Refining a minibinder against a Persicobacter RNA ligase

The starting design is a 68-residue minibinder whose first and third helices, along with its tail, rest against the target, a 2'-5' RNA ligase from Persicobacter. All structures and binding effects here are computed, and none is measured.

Target sequence: MKNKETDRFFIAIVPEEPVFHDLHQFKLEAATHFSTSGALKSPPHLTLHMPFLWKKKKLNQLKTTISNFASQETGFEIELNNFNQFPPRVIFVDVKQSMELSNLQTKLKKMMKRELNLFNADYKERPFRPHFTIAFRDLKKAIFPEAWNFFKEKQYTQTIQVKYITLLKHDGNVWEVYEKFHFDG

Starting binder: EPLSKEEIEQYLNVIEFFPDDDVKEEFKAEYFPNGVTFDEDDEDYLEKVQKYIDAFFEFFYKNFGDAF

This is the structural model for those sequences.
């Protein structure tokens, strides 16, 4: 049900500098060298909860619920580990396995369903596969091998301190950071 | 495992509003070249909608992997 009474949101980890800048630069390299700019429609992010519609009149309920959830969480660390792919159309920066990250995602998904009746629209309970997308959507199958060859041997390792989650809002054209909800647990 | 009515509604919203028009057109051209419509009064409504949702996520996984 799309109308002017609702907005589109999703929830993600949006990294701080220097990782934010680094990931954004990788998206720019993809756009410059391979004409794939779809990933530039959002800031660098690791999706925790897939997009959903929410009524504008109930915005305070949404924000308060996420804030209460985040306030109970404890900060943790994740590691970014080089480039990987979802053939035939996606290139991303990979994230090392993290129990804390997986637990956060699972708790968030359950809380959103319980408190807001919002279902994470994952397909048949597919495993959580954390990543930072660099190129997708308009990355053509014919160009993909060349694009992957450009990224596949690049080395990029960084650590992110996860101390908040971010609500992103679609403005009709791009996704923007709307509000950050800090952990306090 | 069949989706509840509430899940169906939210999955349909995701399919309608999350992907770019190009992605939706590509999906429909491949899986439903003759179009698809839903009538809530049909006895097979839930089954048809479930198949549509399954088809979309199959399409999305085939093209974009776990990139949701």
């Amino acid at each position: 049900m799309k109308n002017k009474e609702t907005d589109r949101f999703f929830i993600a980890i949006v990294p701080e500098e220097p990782v934010f800048h680094d990931l954004h630069q990788f998206k720019l390299e993809a756009a410059t060298h391979f004409s794939t700019s779809g990933a530039l429609k959002s800031p660098p992010h690791l999706t925790l909860h897939m997009p959903f519609l929410w009524k504008k009149k109930k915005l305070n309920q949404l924000k308060t619920t996420i804030s209460n959830f985040a306030s109970q969480e404890t900060g943790f660390e994740i590691e970014l580990n080089n480039f990987n792919q979802f053939p035939p159309r996606v290139i991303f920066v990979d994230v090392k396995q993290s129990m804390e990250l997986s637990n956060l995602q699972t708790k968030l998904k359950k809380m959103m369903k319980r408190e807001l009746n919002l279902f994470n629209a994952d397909y048949k309970e597919r495993p959580f596969r954390p990543h930072f997308t660099i190129a997708f959507r308009d990355l053509k199958k014919a160009i993909f091998p060349e694009a992957w060859n450009f990224f596949k041997e690049k080395q990029y390792t960084q650590t992110i301190q996860v101390k908040y989650i971010t609500l992103l809002k679609h403005d009709g054209n791009v996704w923007e950071v709307y509000e950050k909800f800090h952990f306090d647990g | 495992e069949p989706l509840s009515k509430e899940e169906i509604e939210q999955y349909l919203n995701v399919i309608e509003f999350f992907p770019d028009d190009d992605v939706k057109e590509e999906f429909k051209a491949e899986y439903f070249p003759n179009g698809v419509t839903f009538d809530e009064d049909d006895e097979d409504y839930l089954e048809k909608v479930q198949k549509y949702i399954d088809a979309f996520f199959e399409f999305f996984y085939k093209n974009f992997g776990d990139a949701f």

Every replacement is in the binder, which serves as the current lead until a variant beats it.

Glu7, in helix 1, lies against target Phe119. Gain, loss or no change from E7I? Prediction: no change. Isoleucine keeps that contact, suggesting the charge is dispensable.

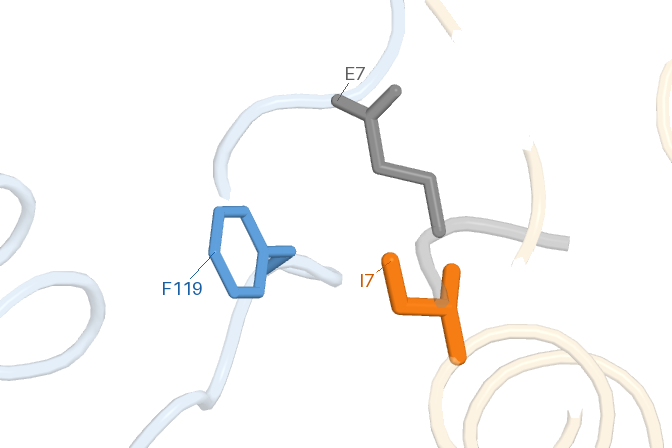
E7I beside target Phe119, with the old side chain gray, the new one orange and the target blue. These views use one predicted model apiece and draw its polar contacts as dashes; the text follows the consensus of the predictions, so the two can differ.

Will the target be bound less tightly after E7M, at the same spot beside Phe119? Prediction: no, about equally tightly. Flexible methionine meets the ring too, so extra hydrophobicity seems to buy little here. Glu7 stays.

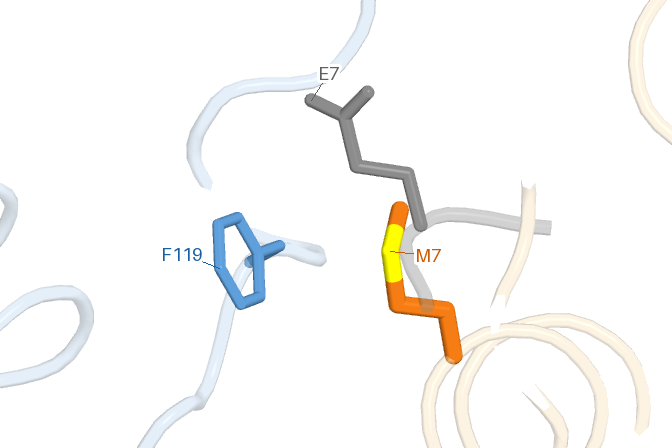
E7M with target Phe119.

Gly65, in the tail, grazes target Phe86. Is the binder weaker or stronger with G65A? Prediction: neither. The added methyl rests on Phe86, but binder Asp54 stops leaning on target Tyr123. Glycine stays.

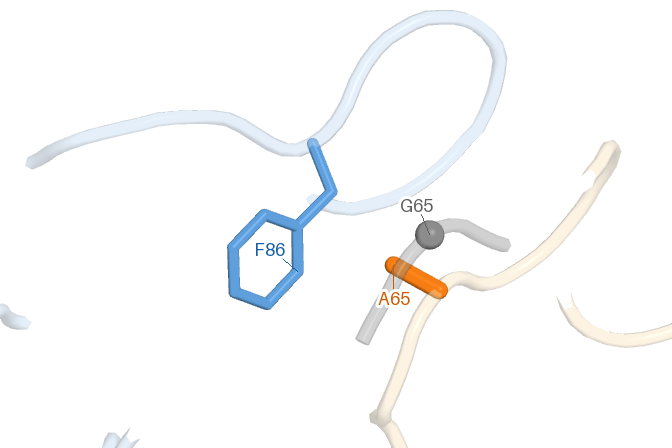
G65A with target Phe86.

Phe17, in helix 1, touches target Met1 and Leu53, and its backbone hydrogen-bonds to Arg8. Does F17I favour or disfavour binding? Prediction: it favours binding, and becomes the current lead. Isoleucine gives up the hydrogen bond but nestles among target Arg8, Pro51, Phe52 and Leu53. A compact, branched side chain probably fits this largely nonpolar patch better.

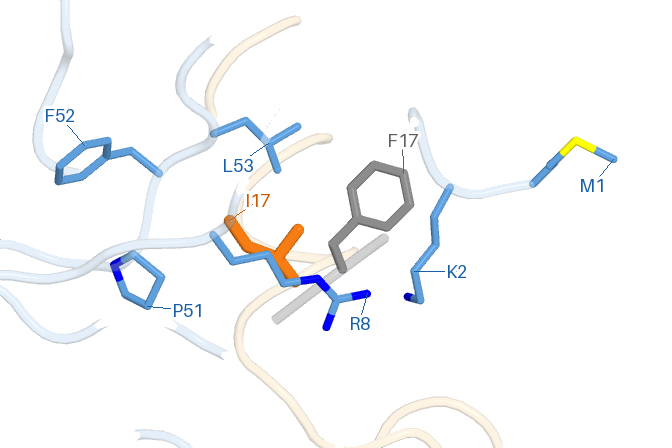
F17I with target Arg8, Pro51, Phe52 and Leu53.

Phe18 touches target Pro51 and makes a backbone hydrogen bond to Arg137. Leu46 has no lasting target contact, and Asp66 meets target Phe86 and Arg129. Do F18I, L46Q and D66T bring a gain, a loss or no change? Prediction: a gain, and all are carried forward. Ile18 reaches target Met50 as well as Pro51, Gln46 stays clear, and Thr66 touches only lightly. Binder Leu3 and Gln50 also engage target Tyr123. Better nonpolar packing may help, but no single replacement can claim the credit.

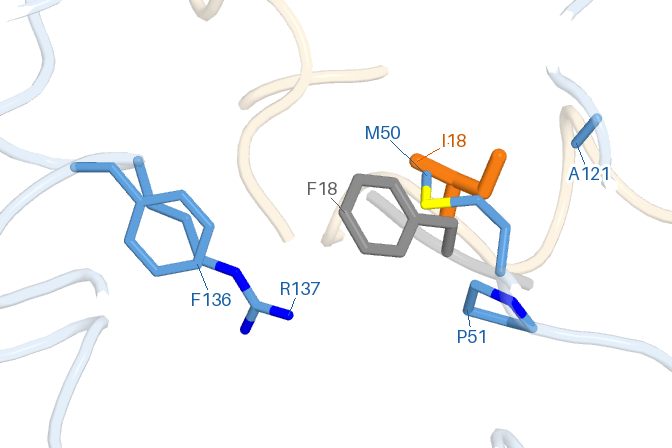
F18I with target Met50, Pro51 and Arg137.

Glu7 still meets target Phe119, while Lys62 skims target Pro87 and Pro88. Will binding be less tight after E7F and K62V? Prediction: yes, far less tight. Both new residues keep the old partners, but binder Ile18 loses target Met50, and Leu3 and Gln50 lose target Tyr123. The local contacts do not explain the drop, and the pair is discarded.

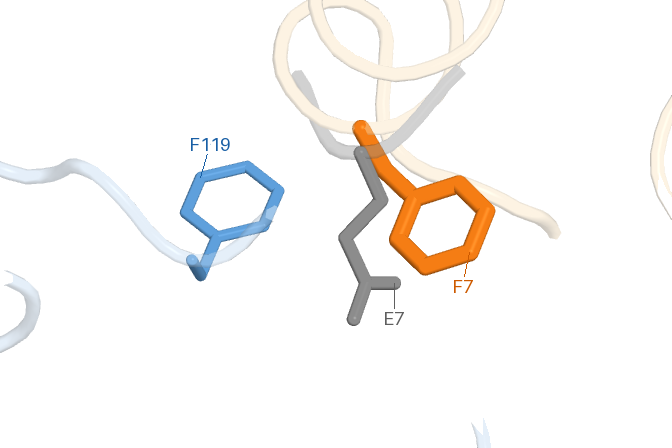
E7F with target Phe119.

Val49, in helix 3, makes no regular contact with the target. Weaker or stronger with V49A? Prediction: neither. Alanine is also out of reach, and valine stays.

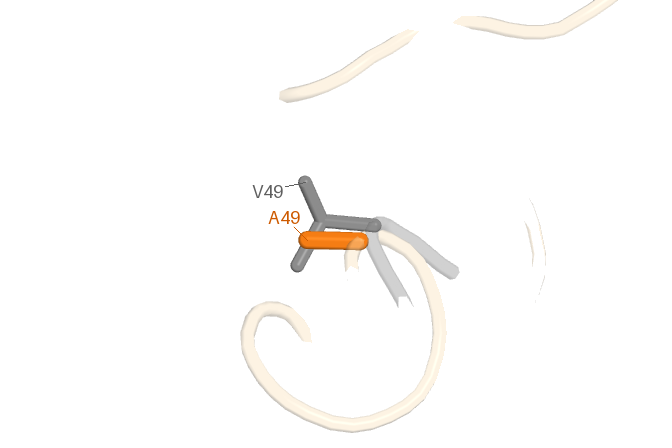
V49A, with no target residue close enough to draw.

Glu6, in helix 1, hydrogen-bonds to target Asn117. Does E6L favour or disfavour binding? Prediction: it does neither. Leucine cannot make that bond but rests against Asn117, apparently an even trade. Glu6 stays.

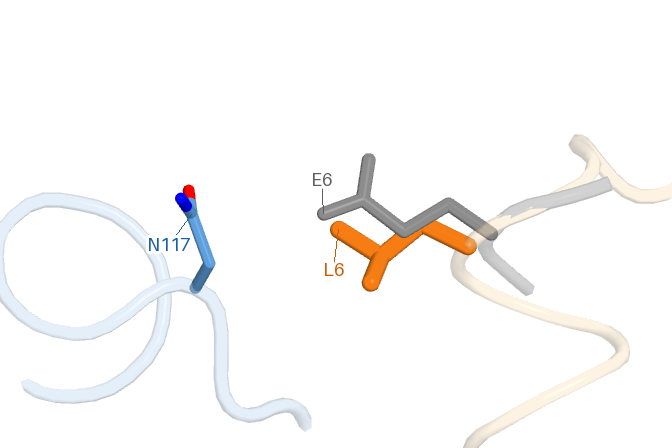
E6L with target Asn117.

Pro2, near the binder's start, and Lys24 and Phe27, in helix 2, all lack persistent target contacts. Gain, loss or no change from P2K, K24L and F27E? Prediction: a loss. Glu27 forms a salt bridge with target Arg89, Leu24 brushes Arg89 and Arg137, and Lys2 stays clear. However, binder Ile18 leaves target Met50 and Pro51, which may outweigh the new bridge. The lead stands.

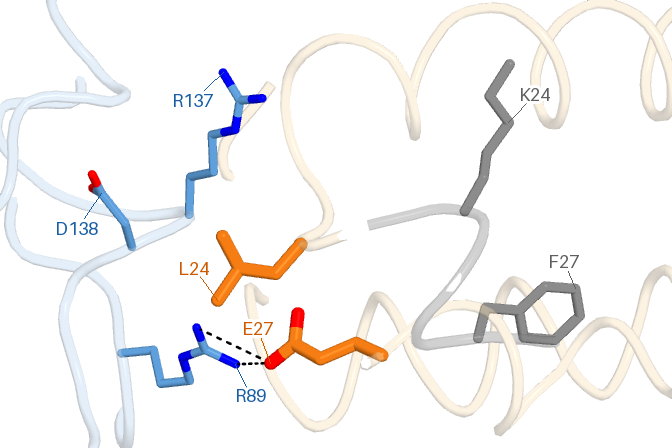
F27E and K24L with target Arg89 and Arg137, the old binder laid onto the new pose.

Will the target be bound less tightly after F27E alone, replacing that same off-interface ring? Prediction: yes, far less tightly, so Phe27 stays. Glu27 finds no lasting partner, binder Glu26 loses its salt bridge to target Arg89, and Ile18 again leaves target Met50 and Pro51. Phe27 probably supports the binder's own fold, a job ill suited to a charged side chain.

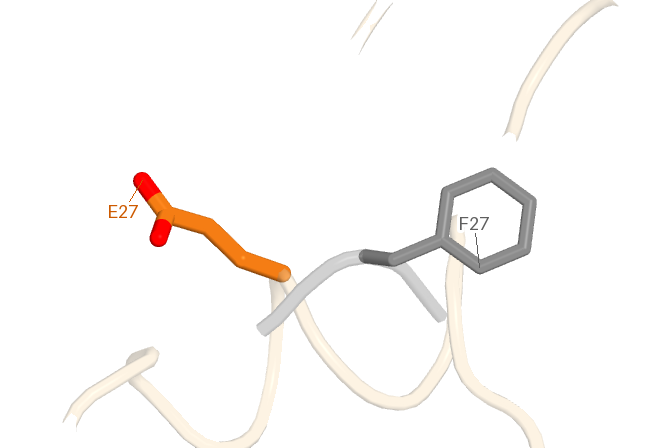
F27E, with no target residue close enough to draw.

Glu7 touches target Phe119, Tyr11 touches target Tyr123, and Asp54 has a hydrogen bond to that tyrosine and a salt bridge to target Lys124. Weaker or stronger with E7R, Y11F and D54H? Prediction: weaker, and none is kept. Arg7 and Phe11 retain their partners, with Phe11 adding target Asn120, but His54 makes neither of aspartate's bonds. Losing the acid beside a lysine is a plausible cause, though it is not tested alone.

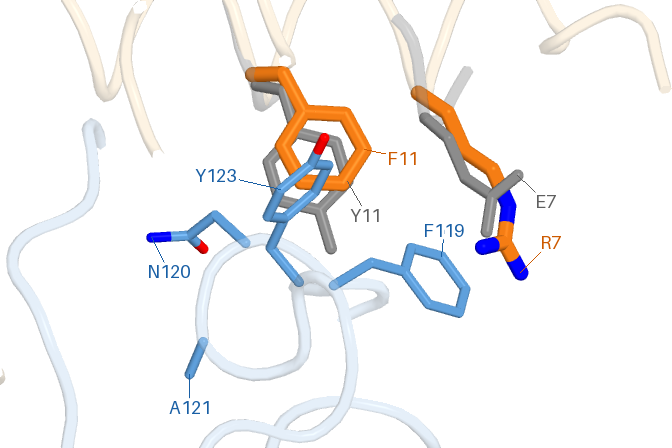
Y11F and E7R with target Phe119, Asn120 and Tyr123.

In helix 3, Phe57 leans on target Tyr123, Lys62 skims Pro87 and Pro88, and Phe64 lies against Arg89, Val90 and Arg137. Do F57I, K62E and F64L favour or disfavour binding? Prediction: they strongly disfavour it, and are dropped. The binder shifts position. Ile57 keeps target Tyr123 and adds Arg126, but Glu62 only grazes Phe86, and Leu64 only grazes Val90 and Thr133. Leucine may be a poor substitute for a flat ring against arginines, though any of these replacements could contribute.

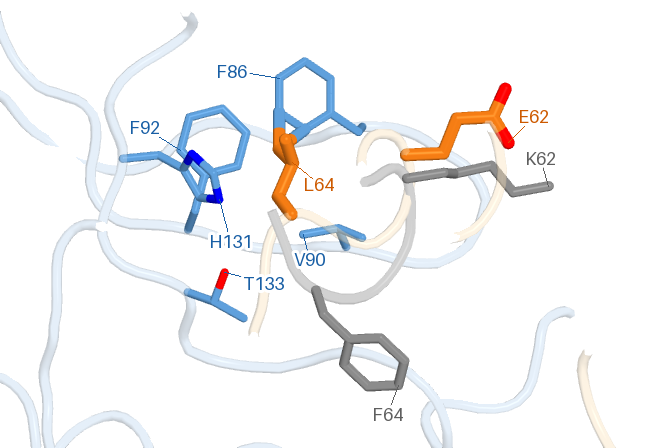
F64L and K62E with target Phe86, Val90 and Thr133, the old binder laid onto the new pose.

Ile18 touches target Met50 and Pro51, and Ala67 touches target Phe86 and Val90. Gain, loss or no change from I18Y and A67E? Prediction: a loss, so the lead stands. Tyr18 loses Met50, while Glu67 gains hydrogen bonds to target His131 and Thr133. Next door, binder Phe68 loses target Phe10, His45 and Pro51, so the new bonds may come at the cost of a well-seated tail.

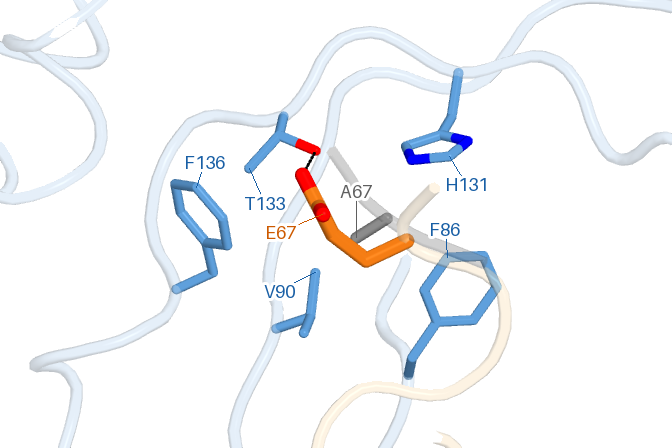
A67E with target Val90, His131 and Thr133.

Neither Lys24 nor Phe60, in helix 3, consistently reaches the target. Will binding be less tight after K24L and F60Y? Prediction: no, tighter, and both join the current lead. Leu24 stays clear and Tyr60 just brushes target Phe136, while binder Tyr11 gains contact with target Phe119 and Asn120. The benefit may be indirect, and cannot be assigned to either replacement.

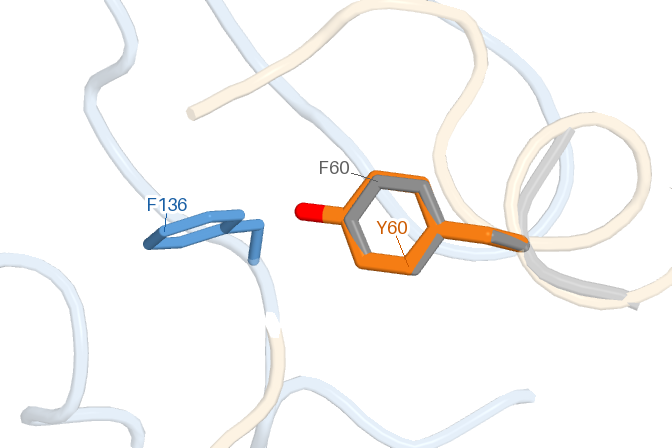
F60Y with target Phe136.

Leu3 touches target Tyr123, Ile18 sits on Met50 and Pro51 with a backbone bond to Arg137, and Thr66 lies loosely near Phe86 and Arg129. Weaker or stronger with L3E, I18W and T66E? Prediction: much weaker, and none is kept. Glu66 gains a salt bridge to target Arg126, but Glu3 loses Tyr123, and both Trp18 and Ile17 are off target Pro51. Tryptophan may be too bulky here, though its effect is not isolated.

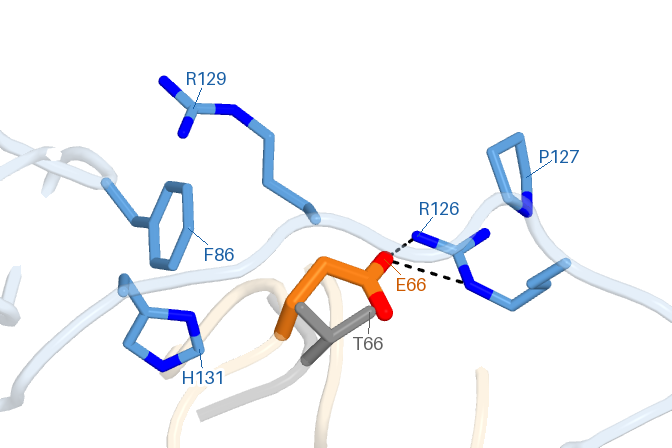
T66E with target Phe86, Arg126 and Arg129.

Phe68, at the tail's tip, sits among target Phe10, Met50, Pro51 and Trp175, its backbone hydrogen-bonded to His45. Does F68A favour or disfavour binding? Prediction: it strongly disfavours binding, so Phe68 stays. Alanine touches only target Thr47, and binder Ala67 loses target Phe86. The ring probably anchors the tail in a hydrophobic pocket that a methyl cannot fill.

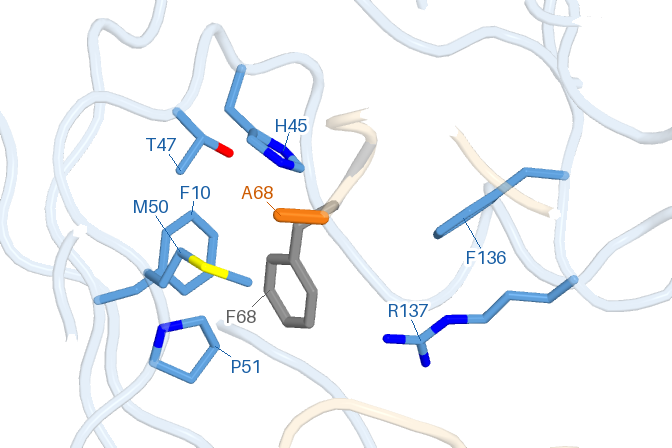
F68A with target Phe10, His45, Thr47, Met50 and Pro51.

The best design carries F17I, F18I, K24L, L46Q, F60Y and D66T. It is predicted to bind far better than the start, with a confidently modelled interface.

Final binder: EPLSKEEIEQYLNVIEIIPDDDVLEEFKAEYFPNGVTFDEDDEDYQEKVQKYIDAFFEFYYKNFGTAF

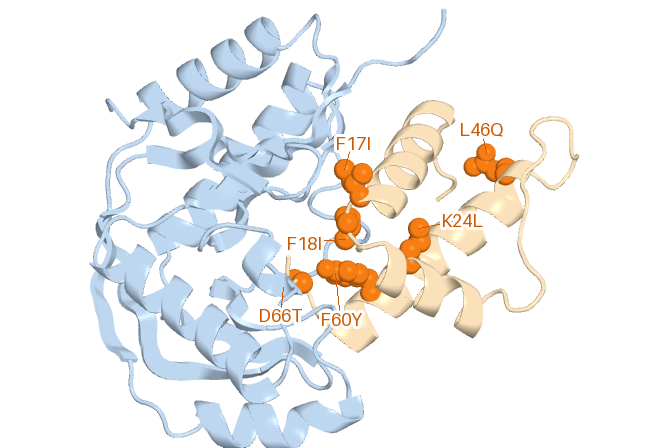
The final complex, with the target pale blue, the binder pale orange and the changed side chains as orange spheres.

The predictions favour nonpolar cover for the target's surface around Met50 and Pro51, with compact isoleucine at binder position 17 and a large ring at 68. Less certainly, since these positions change only in combinations, they favour isoleucine at 18, an acid at 54 facing target Lys124, phenylalanine at 57 and 64, and a small residue at 67. Binder Gln10 and Tyr11 also hydrogen-bond to the target's loop around Phe119, though Gln10 is never varied.

Extra hydrophobicity at binder positions 6 and 7 brings no predicted benefit. The predictions argue against shrinking Phe68, putting an acid in place of Phe27, or accepting new polar bonds at the expense of the packing around target Pro51.